Designing a minibinder against the N-terminal domain of a bacterial thiamine pyrophosphate enzyme

The chemical problem at this site is to cover a patchy surface. The target, the N-terminal TPP-binding domain of a bacterial thiamine pyrophosphate enzyme, exposes aromatic rings and aliphatic side chains among charged groups, hydroxyls and a stretch of loop backbone. A binder has to bury the greasy parts while giving partners to the polar groups it shields from water.

Target sequence: MKMTTEEAFVKVLQMHGIEHAFGIIGSAMMPVSDLFPAAGIKFWDCAHECNAGMSADGYTRATGKMCMAIAQNGPGITNFVTPIATAYWNHSPLLLVTPQAANKTIEQGGFQEVKQMAAFENMVCYQEEVRDPTRITEVLNRVIEKARRESAPAQINVPRDYWTR

Starting binder: SDDEKELLKKFLEFLKKNLEEINKFSDSIAKAFIEFEKGPGEPDEKEYQEAMELLDKKSEEFQKNLFRKFLKSR

The two are predicted to dock like this:
């Protein structure tokens, strides 16, 4: 049987030794996060993005283990700005996963309408959107390697309709 | 937009200037997760959920206060 997109994504995480994820559970990433227990990835389910991101950076600085931060698209994504910028200034490798979904009700103006890639472009060493679901492992591998090599956060943006393919 | 990008750059520099305070906070919450991972047993689900809710509230308050400082510094 062919591996699903989410199974392949998790396999790459395992191959890179990423064993901790901090984030917000949501429908856009649930196919992937449902696989974390069996894959040996501890998922710390937070209700606020600042908790998730600050914890991920602090965990890496205390333990040396690279973590993953899982965001949701929507008005709360700007709550990751502080923690991702913190990881950037701390030189912490951190995998930021932002699912791409249709914009929900986002108020006009300010941070709430900032595109997911543009919001983080000055605080990550690398960012890439997956444009072809068959390339997800290649892109994820590249993003993780960049984060480790540059000792900085790096972002992968994944359209949610690529899961269960 | 160019205005949103400029605001983010200013905020990024503000965070750099305040990194020591931010790191003290992030160290304190990361220790909680390390203790949950290394504890002598697993806490029951209710205790875990209550601890997580507290950390979420502390983190939200910390970020709000930090942002208020940023607005005053403009």

The binder has 74 residues in two helices. Helix 1 runs from target Glu121 past Trp89, Met54 and Arg61 to Trp44, and helix 2 returns along target Cys46 to Asn51. Every structure and binding effect here is a prediction, however plausible, and none has been measured. Each round changes binder residues in the parent sequence, meaning the best design up to that point.

Round 1. Glu4Asp+Lys16Arg+Ser59Ala makes the binder more likely to bind, by the model, and gives the new parent sequence. Position 4 has no lasting target contact either way, Arg16 rests on target Trp89 as lysine did, and Ala59 keeps serine's place against target Cys50 and Asn51. Alanine favors helices and guanidinium stacks well on indole, so either could help. But the contact partners are unchanged, and no single change can take the credit.

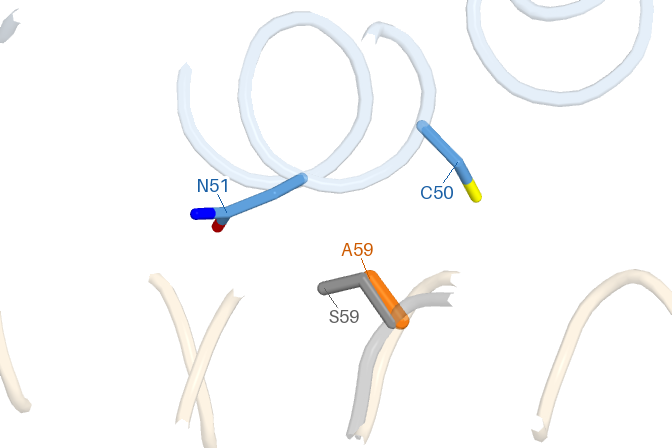
Ser59Ala beside target Cys50 and Asn51, with the old side chain gray, the new one orange and target residues blue. Each close-up shows one of several predicted models, with close polar atoms joined by dashes; the text follows the consensus of the predictions, so the two can differ.

Round 2. With Ala30Gly, the model finds binding much less likely. The alanine methyl in helix 1 fits against target Gly58, whereas glycine only grazes Gly58 and Tyr59. Removing it probably leaves a gap and loosens the helix, and a new hydrogen bond from binder Ser26 to target Asp57 does not make up for that.

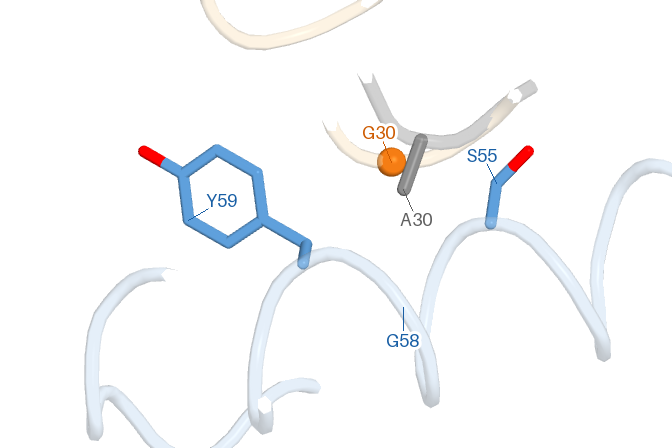
Ala30Gly near target Ser55, Gly58 and Tyr59.

Round 3. Leu55Ser leaves the modelled likelihood of binding about the same, so the parent sequence stays. This helix 2 leucine only brushes target Asn51, and serine hydrogen-bonds to it, perhaps just repaying the cost of shedding water. Binder Leu12 also loses contacts with target Ala85, Trp89 and Asn122. It does so in round 2 as well, with a very different outcome, so that distant loss explains little by itself.

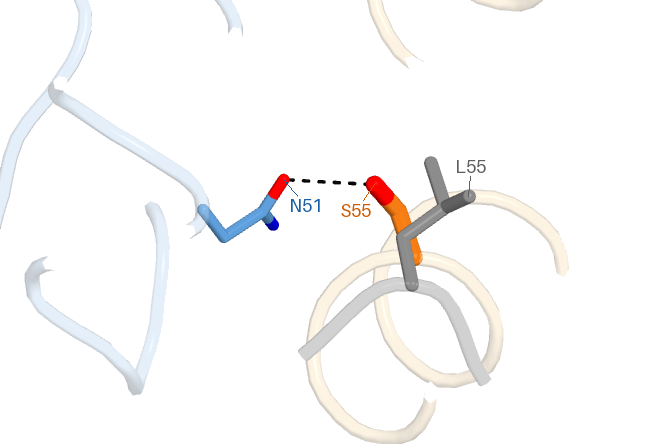
Leu55Ser next to target Asn51.

Round 4. Met52Ser is less likely to bind, by the model. Methionine in helix 2 lies against target Asp45 and Cys46, while serine trades that packing for a hydrogen bond to the Asp45 backbone. Covering this patch appears to be worth more than the polar contact.

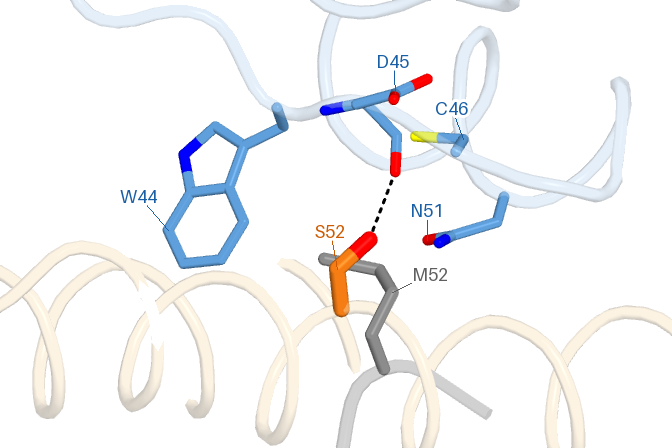
Met52Ser among target Trp44, Asp45, Cys46 and Asn51.

Round 5. Leu8Ile+Ser26Arg+Asp56Leu makes predicted binding far less likely, and the model cannot place the binder reliably. In the parent sequence, Leu8 skims target Val81 and Ala119, while Ser26 hydrogen-bonds to target Arg61 and the Met54 and Gly58 backbone. Asp56 bonds to target Asn51 and the Ala47 and His48 backbone. Arginine may crowd serine's spot, and a leucine side chain cannot make aspartate's bonds, but these effects cannot be separated here.

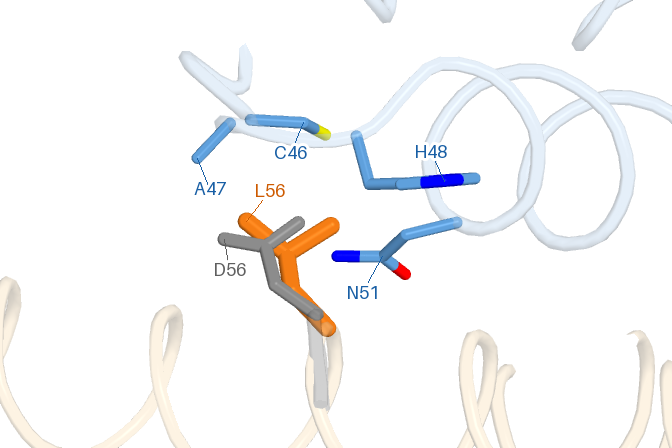
Asp56Leu laid onto the parent sequence's pose, with target Cys46, Ala47, His48 and Asn51.

Round 6. Met52Phe comes out much less likely to bind in the model. The ring keeps target Cys46, gives up Asp45 and reaches Phe22, Trp44 and Asn51, so a shortage of contacts is not the explanation. Taken with the serine result, this suggests that the spot suits a flexible hydrophobic chain and accommodates a rigid ring poorly.

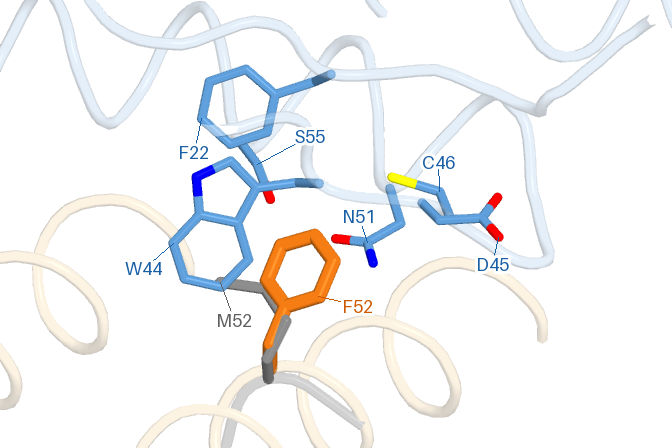
Met52Phe with the old binder laid onto the new pose, showing target Phe22, Trp44, Asp45, Cys46, Asn51 and Ser55.

Round 7. For Ile29Thr+Phe33Ile+Ala59Arg, the modelled chance of binding drops sharply. Ile29 lay against target Met54 and Ser55, but threonine makes only glancing contact with Asn51 and Ser55. Ile33 still meets target Phe22 and Trp44, exchanging Ser55 for Tyr59, and Arg59 keeps target Asn51 but loses Cys50. Thinner hydrophobic packing in helix 1 and extra bulk in helix 2 are both plausible causes.

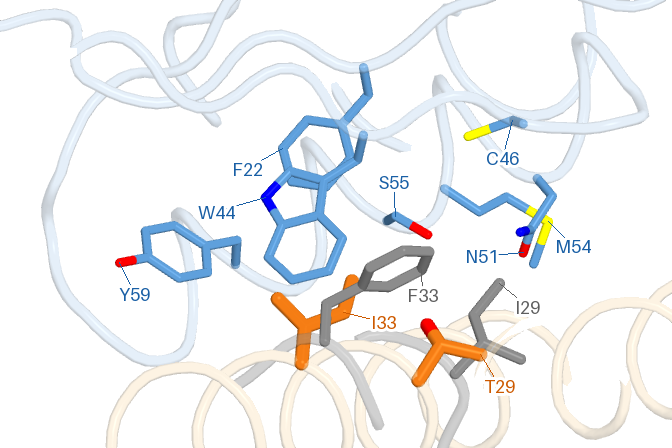
Phe33Ile and Ile29Thr facing target Phe22, Trp44, Met54, Ser55 and Tyr59.

Round 8. Asp56Asn is far less likely to bind, by the model. Asparagine keeps the hydrogen bonds to target Asn51 and the Ala47 backbone but loses hold of His48. The two side chains are nearly the same size, which points to the carboxylate itself. It carries a charge and offers two acceptor oxygens, well suited to backbone NH groups, whereas the amide replaces one with a donor.

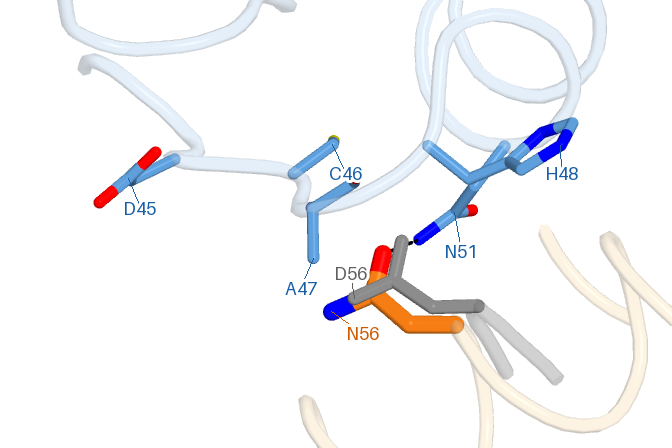
Asp56Asn beside target Asp45, Cys46, Ala47, His48 and Asn51.

Round 9. Leu19Glu lowers the predicted likelihood of binding. Leucine in helix 1 nestles among target Thr86, Trp89 and Asn90, while glutamate retains only a light touch on Trp89. A carboxylate is costly to bury beside an indole ring, which probably explains why that packing is lost.

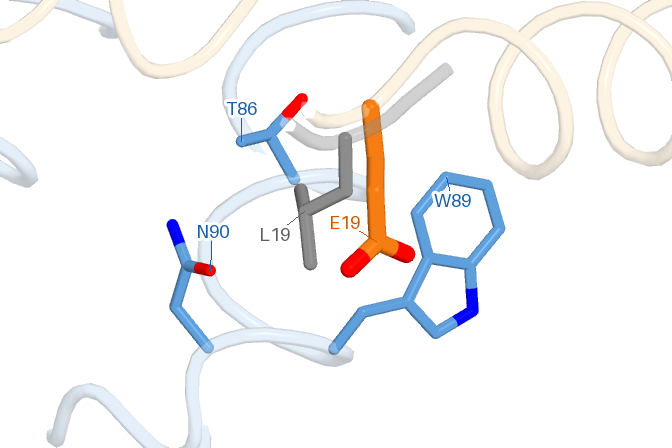
Leu19Glu near target Thr86, Trp89 and Asn90.

Round 10. The model rates Asp56Met much less likely to bind and finds no dependable arrangement for the complex. Methionine cannot reproduce aspartate's hydrogen bonds to target Ala47, His48 and Asn51, and would presumably leave their polar groups without partners. Since this change stands alone, it suggests that the leucine here could have been enough to explain round 5.

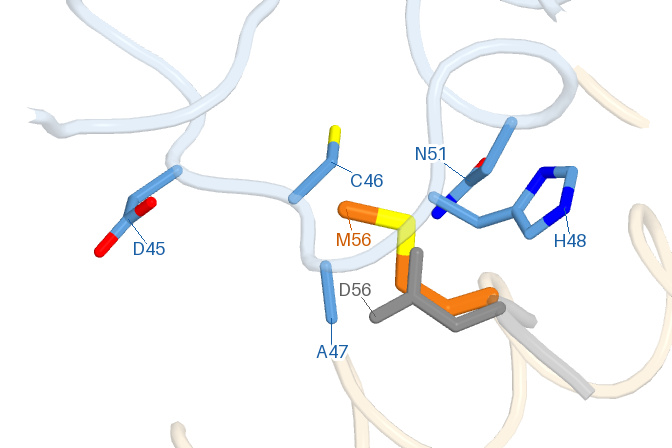
Asp56Met laid onto the parent sequence's pose, with target Asp45, Cys46, Ala47, His48 and Asn51.

Round 11. Phe11Tyr is more likely to bind, by the model, and is carried forward into the parent sequence. The ring in helix 1 still sits on target Val81, and the added hydroxyl hydrogen-bonds to target Thr82. The benefit probably comes from gaining a polar contact without surrendering any packing, unlike the trade in round 4.

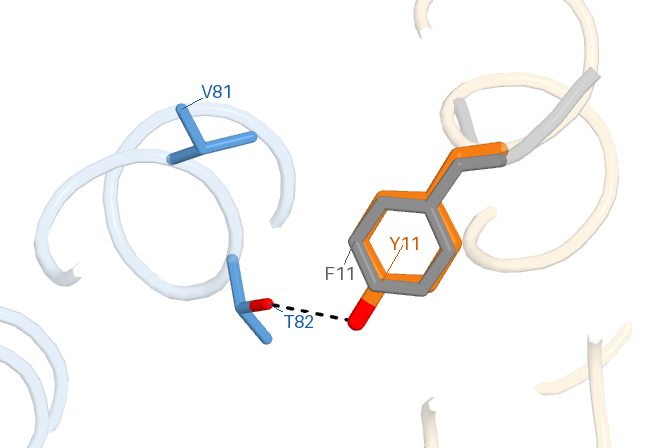
Phe11Tyr against target Val81 and Thr82.

Round 12. Tyr48Ile leaves the binder less likely to bind in the model. Tyrosine in helix 2 leans on target Trp44, which the shorter, branched isoleucine scarcely reaches. Binder Ile29 also slips off target Met54. Hydrophobicity alone seems insufficient here without the reach of a ring.

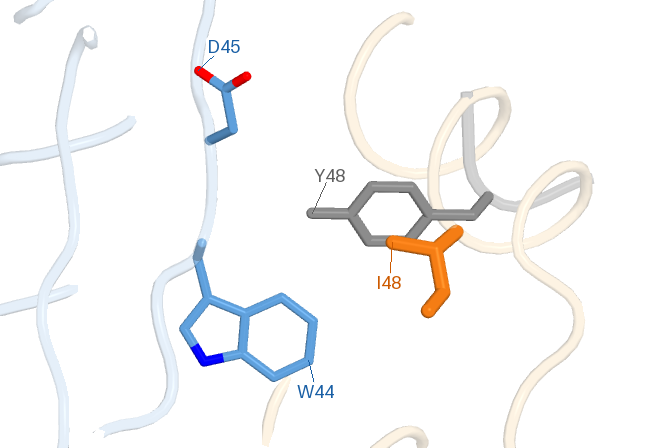
Tyr48Ile beside target Trp44 and Asp45.

Round 13. With Phe36Leu, predicted binding becomes less likely. Both side chains contact target Trp44 from helix 1, and binder Phe33 even gains target Asn51, so the contacts do not account for the drop. A flat ring may simply cover the indole better.

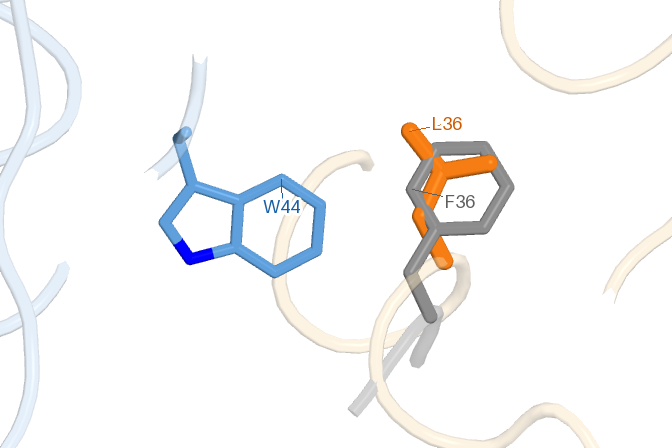
Phe36Leu against target Trp44.

Round 14. Tyr11Phe+Ser26Lys+Ile34Met is less likely to bind, by the model. Phe11 gives up the hydrogen bond to target Thr82. Lys26 loses serine's bond to target Arg61 but forms a salt bridge with Asp57 and hydrogen bonds to Thr86 and the Pro83 backbone. Met34 keeps target Thr63 and exchanges Tyr59 for Ala62. Undoing round 11 probably contributes, leaving the lysine's own effect unknown despite its new contacts.

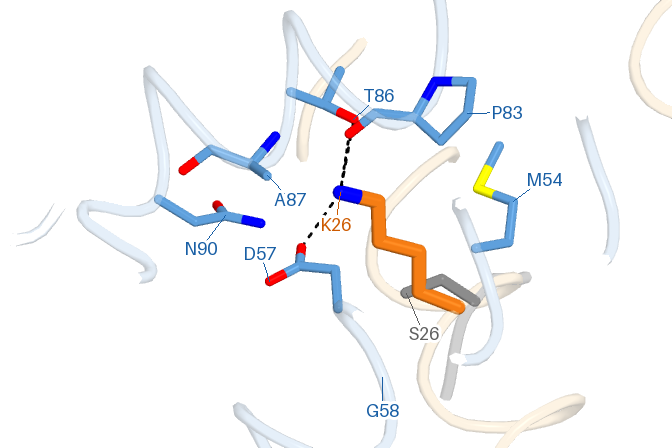
Ser26Lys among target Met54, Asp57, Pro83 and Thr86.

Round 15. Asp27Ser is about as likely to bind as the parent sequence, by the model, and is not kept. A salt bridge from helix 1 to target Arg61 becomes a hydrogen bond to the same residue. A neutral partner seems adequate, perhaps because binder Asn23 and Ser26 also engage that arginine.

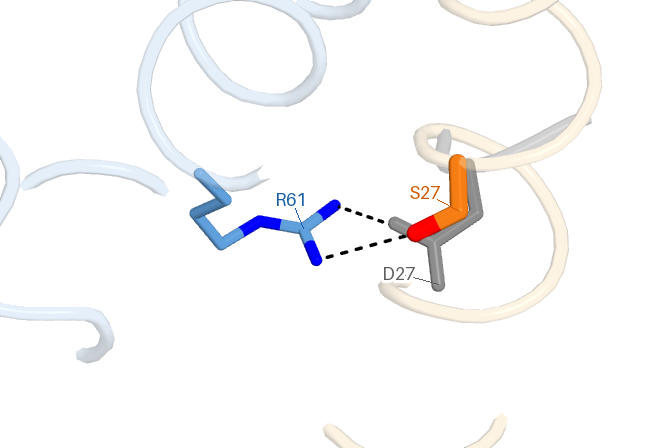
Asp27Ser next to target Arg61.

Round 16. Phe67Trp makes no real difference to the modelled chance of binding, and the parent sequence stands. Neither ring, late in helix 2, holds a steady contact with the target, so the larger one apparently finds nothing extra to cover.

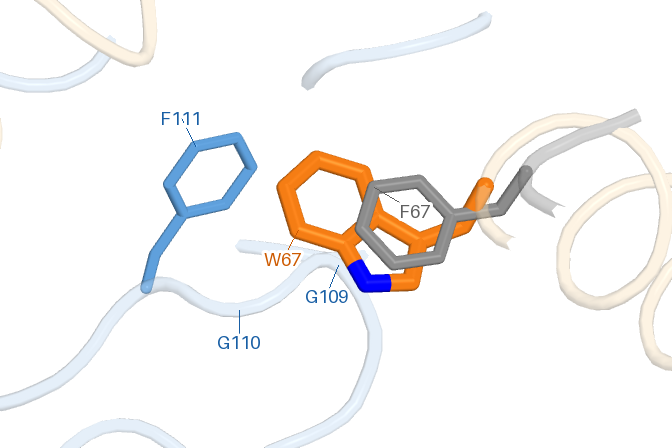
Phe67Trp with target Gly109, Gly110 and Phe111.

Round 17. The model makes Arg16Lys+Asn23Thr+Asp56Asn less likely to bind. Lys16 stays on target Trp89, and Thr23 keeps the hydrogen bond to target Asn90 but loses contact with Arg61. This time Asn56 bonds to all of aspartate's target partners, Ala47, His48 and Asn51. That may be why the drop is milder than in round 8, though the rest of the sequence differs too. The missing charge remains a suspect.

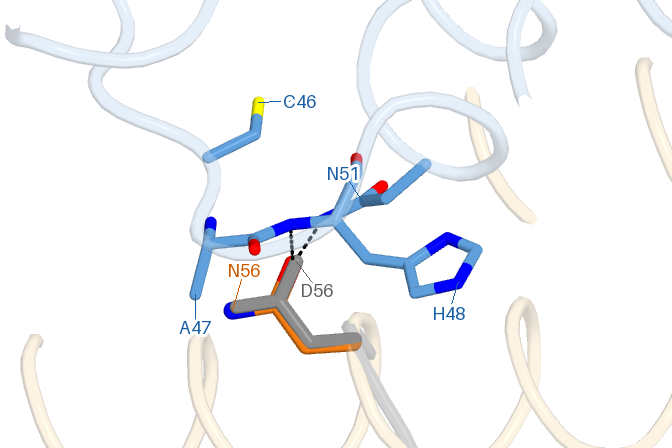
Asp56Asn near target Cys46, Ala47, His48 and Asn51.

Round 18. Tyr11Trp+Phe33Gln+Glu60Leu is far less likely to bind, by the model. Trp11 only skims target Val81 and Thr82, without tyrosine's hydrogen bond. Gln33 bonds to target Ser55 but puts a polar amide against Phe22 and Trp44, while Leu60 touches target His48 as glutamate did. Losing that bond, the Phe33 ring or the charge near His48 could each contribute.

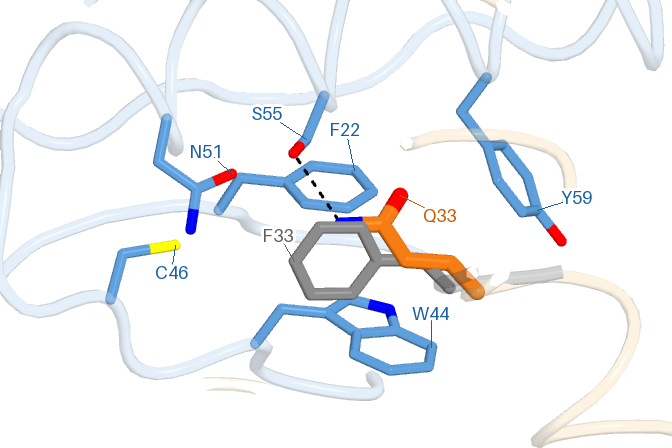
Phe33Gln facing target Phe22, Trp44 and Ser55.

The best design overall is the one from round 11, carrying Glu4Asp+Phe11Tyr+Lys16Arg+Ser59Ala. By the model, it is more likely to bind than the starting binder, and its interface is predicted with confidence.

Final sequence: SDDDKELLKKYLEFLRKNLEEINKFSDSIAKAFIEFEKGPGEPDEKEYQEAMELLDKKAEEFQKNLFRKFLKSR

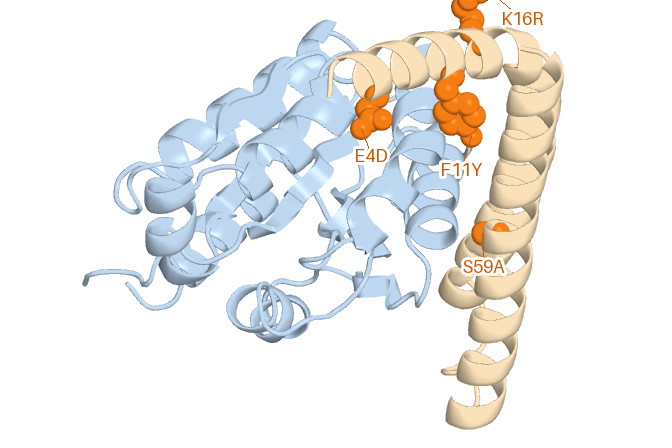
The whole final complex, with the target pale blue, the binder pale orange and side chains that differ from the start as orange spheres.

For this target, the predictions favor a continuous hydrophobic face with a few well-placed polar groups. The clearest polar preference is binder Asp56, bonded to target Asn51 and the Ala47 and His48 backbone. Tyrosine suits binder position 11, covering target Val81 while bonding to Thr82. Around target Trp44, they favor aromatic rings at binder positions 36 and 48, and probably 33, although that position changes only alongside others. They also favor binder Ala30 against target Gly58, flexible Met52 over target Cys46, and Leu19 beside target Trp89.

Binder positions 27, 55 and 67 each tolerate the one substitution tried. The predictions argue against removing the carboxylate at 56, putting glycine at 30 or glutamate at 19, swapping the rings at 36 and 48 for aliphatic chains, and using either serine or phenylalanine at 52. Where a new hydrogen bond is on offer, they favor one that leaves the existing packing intact.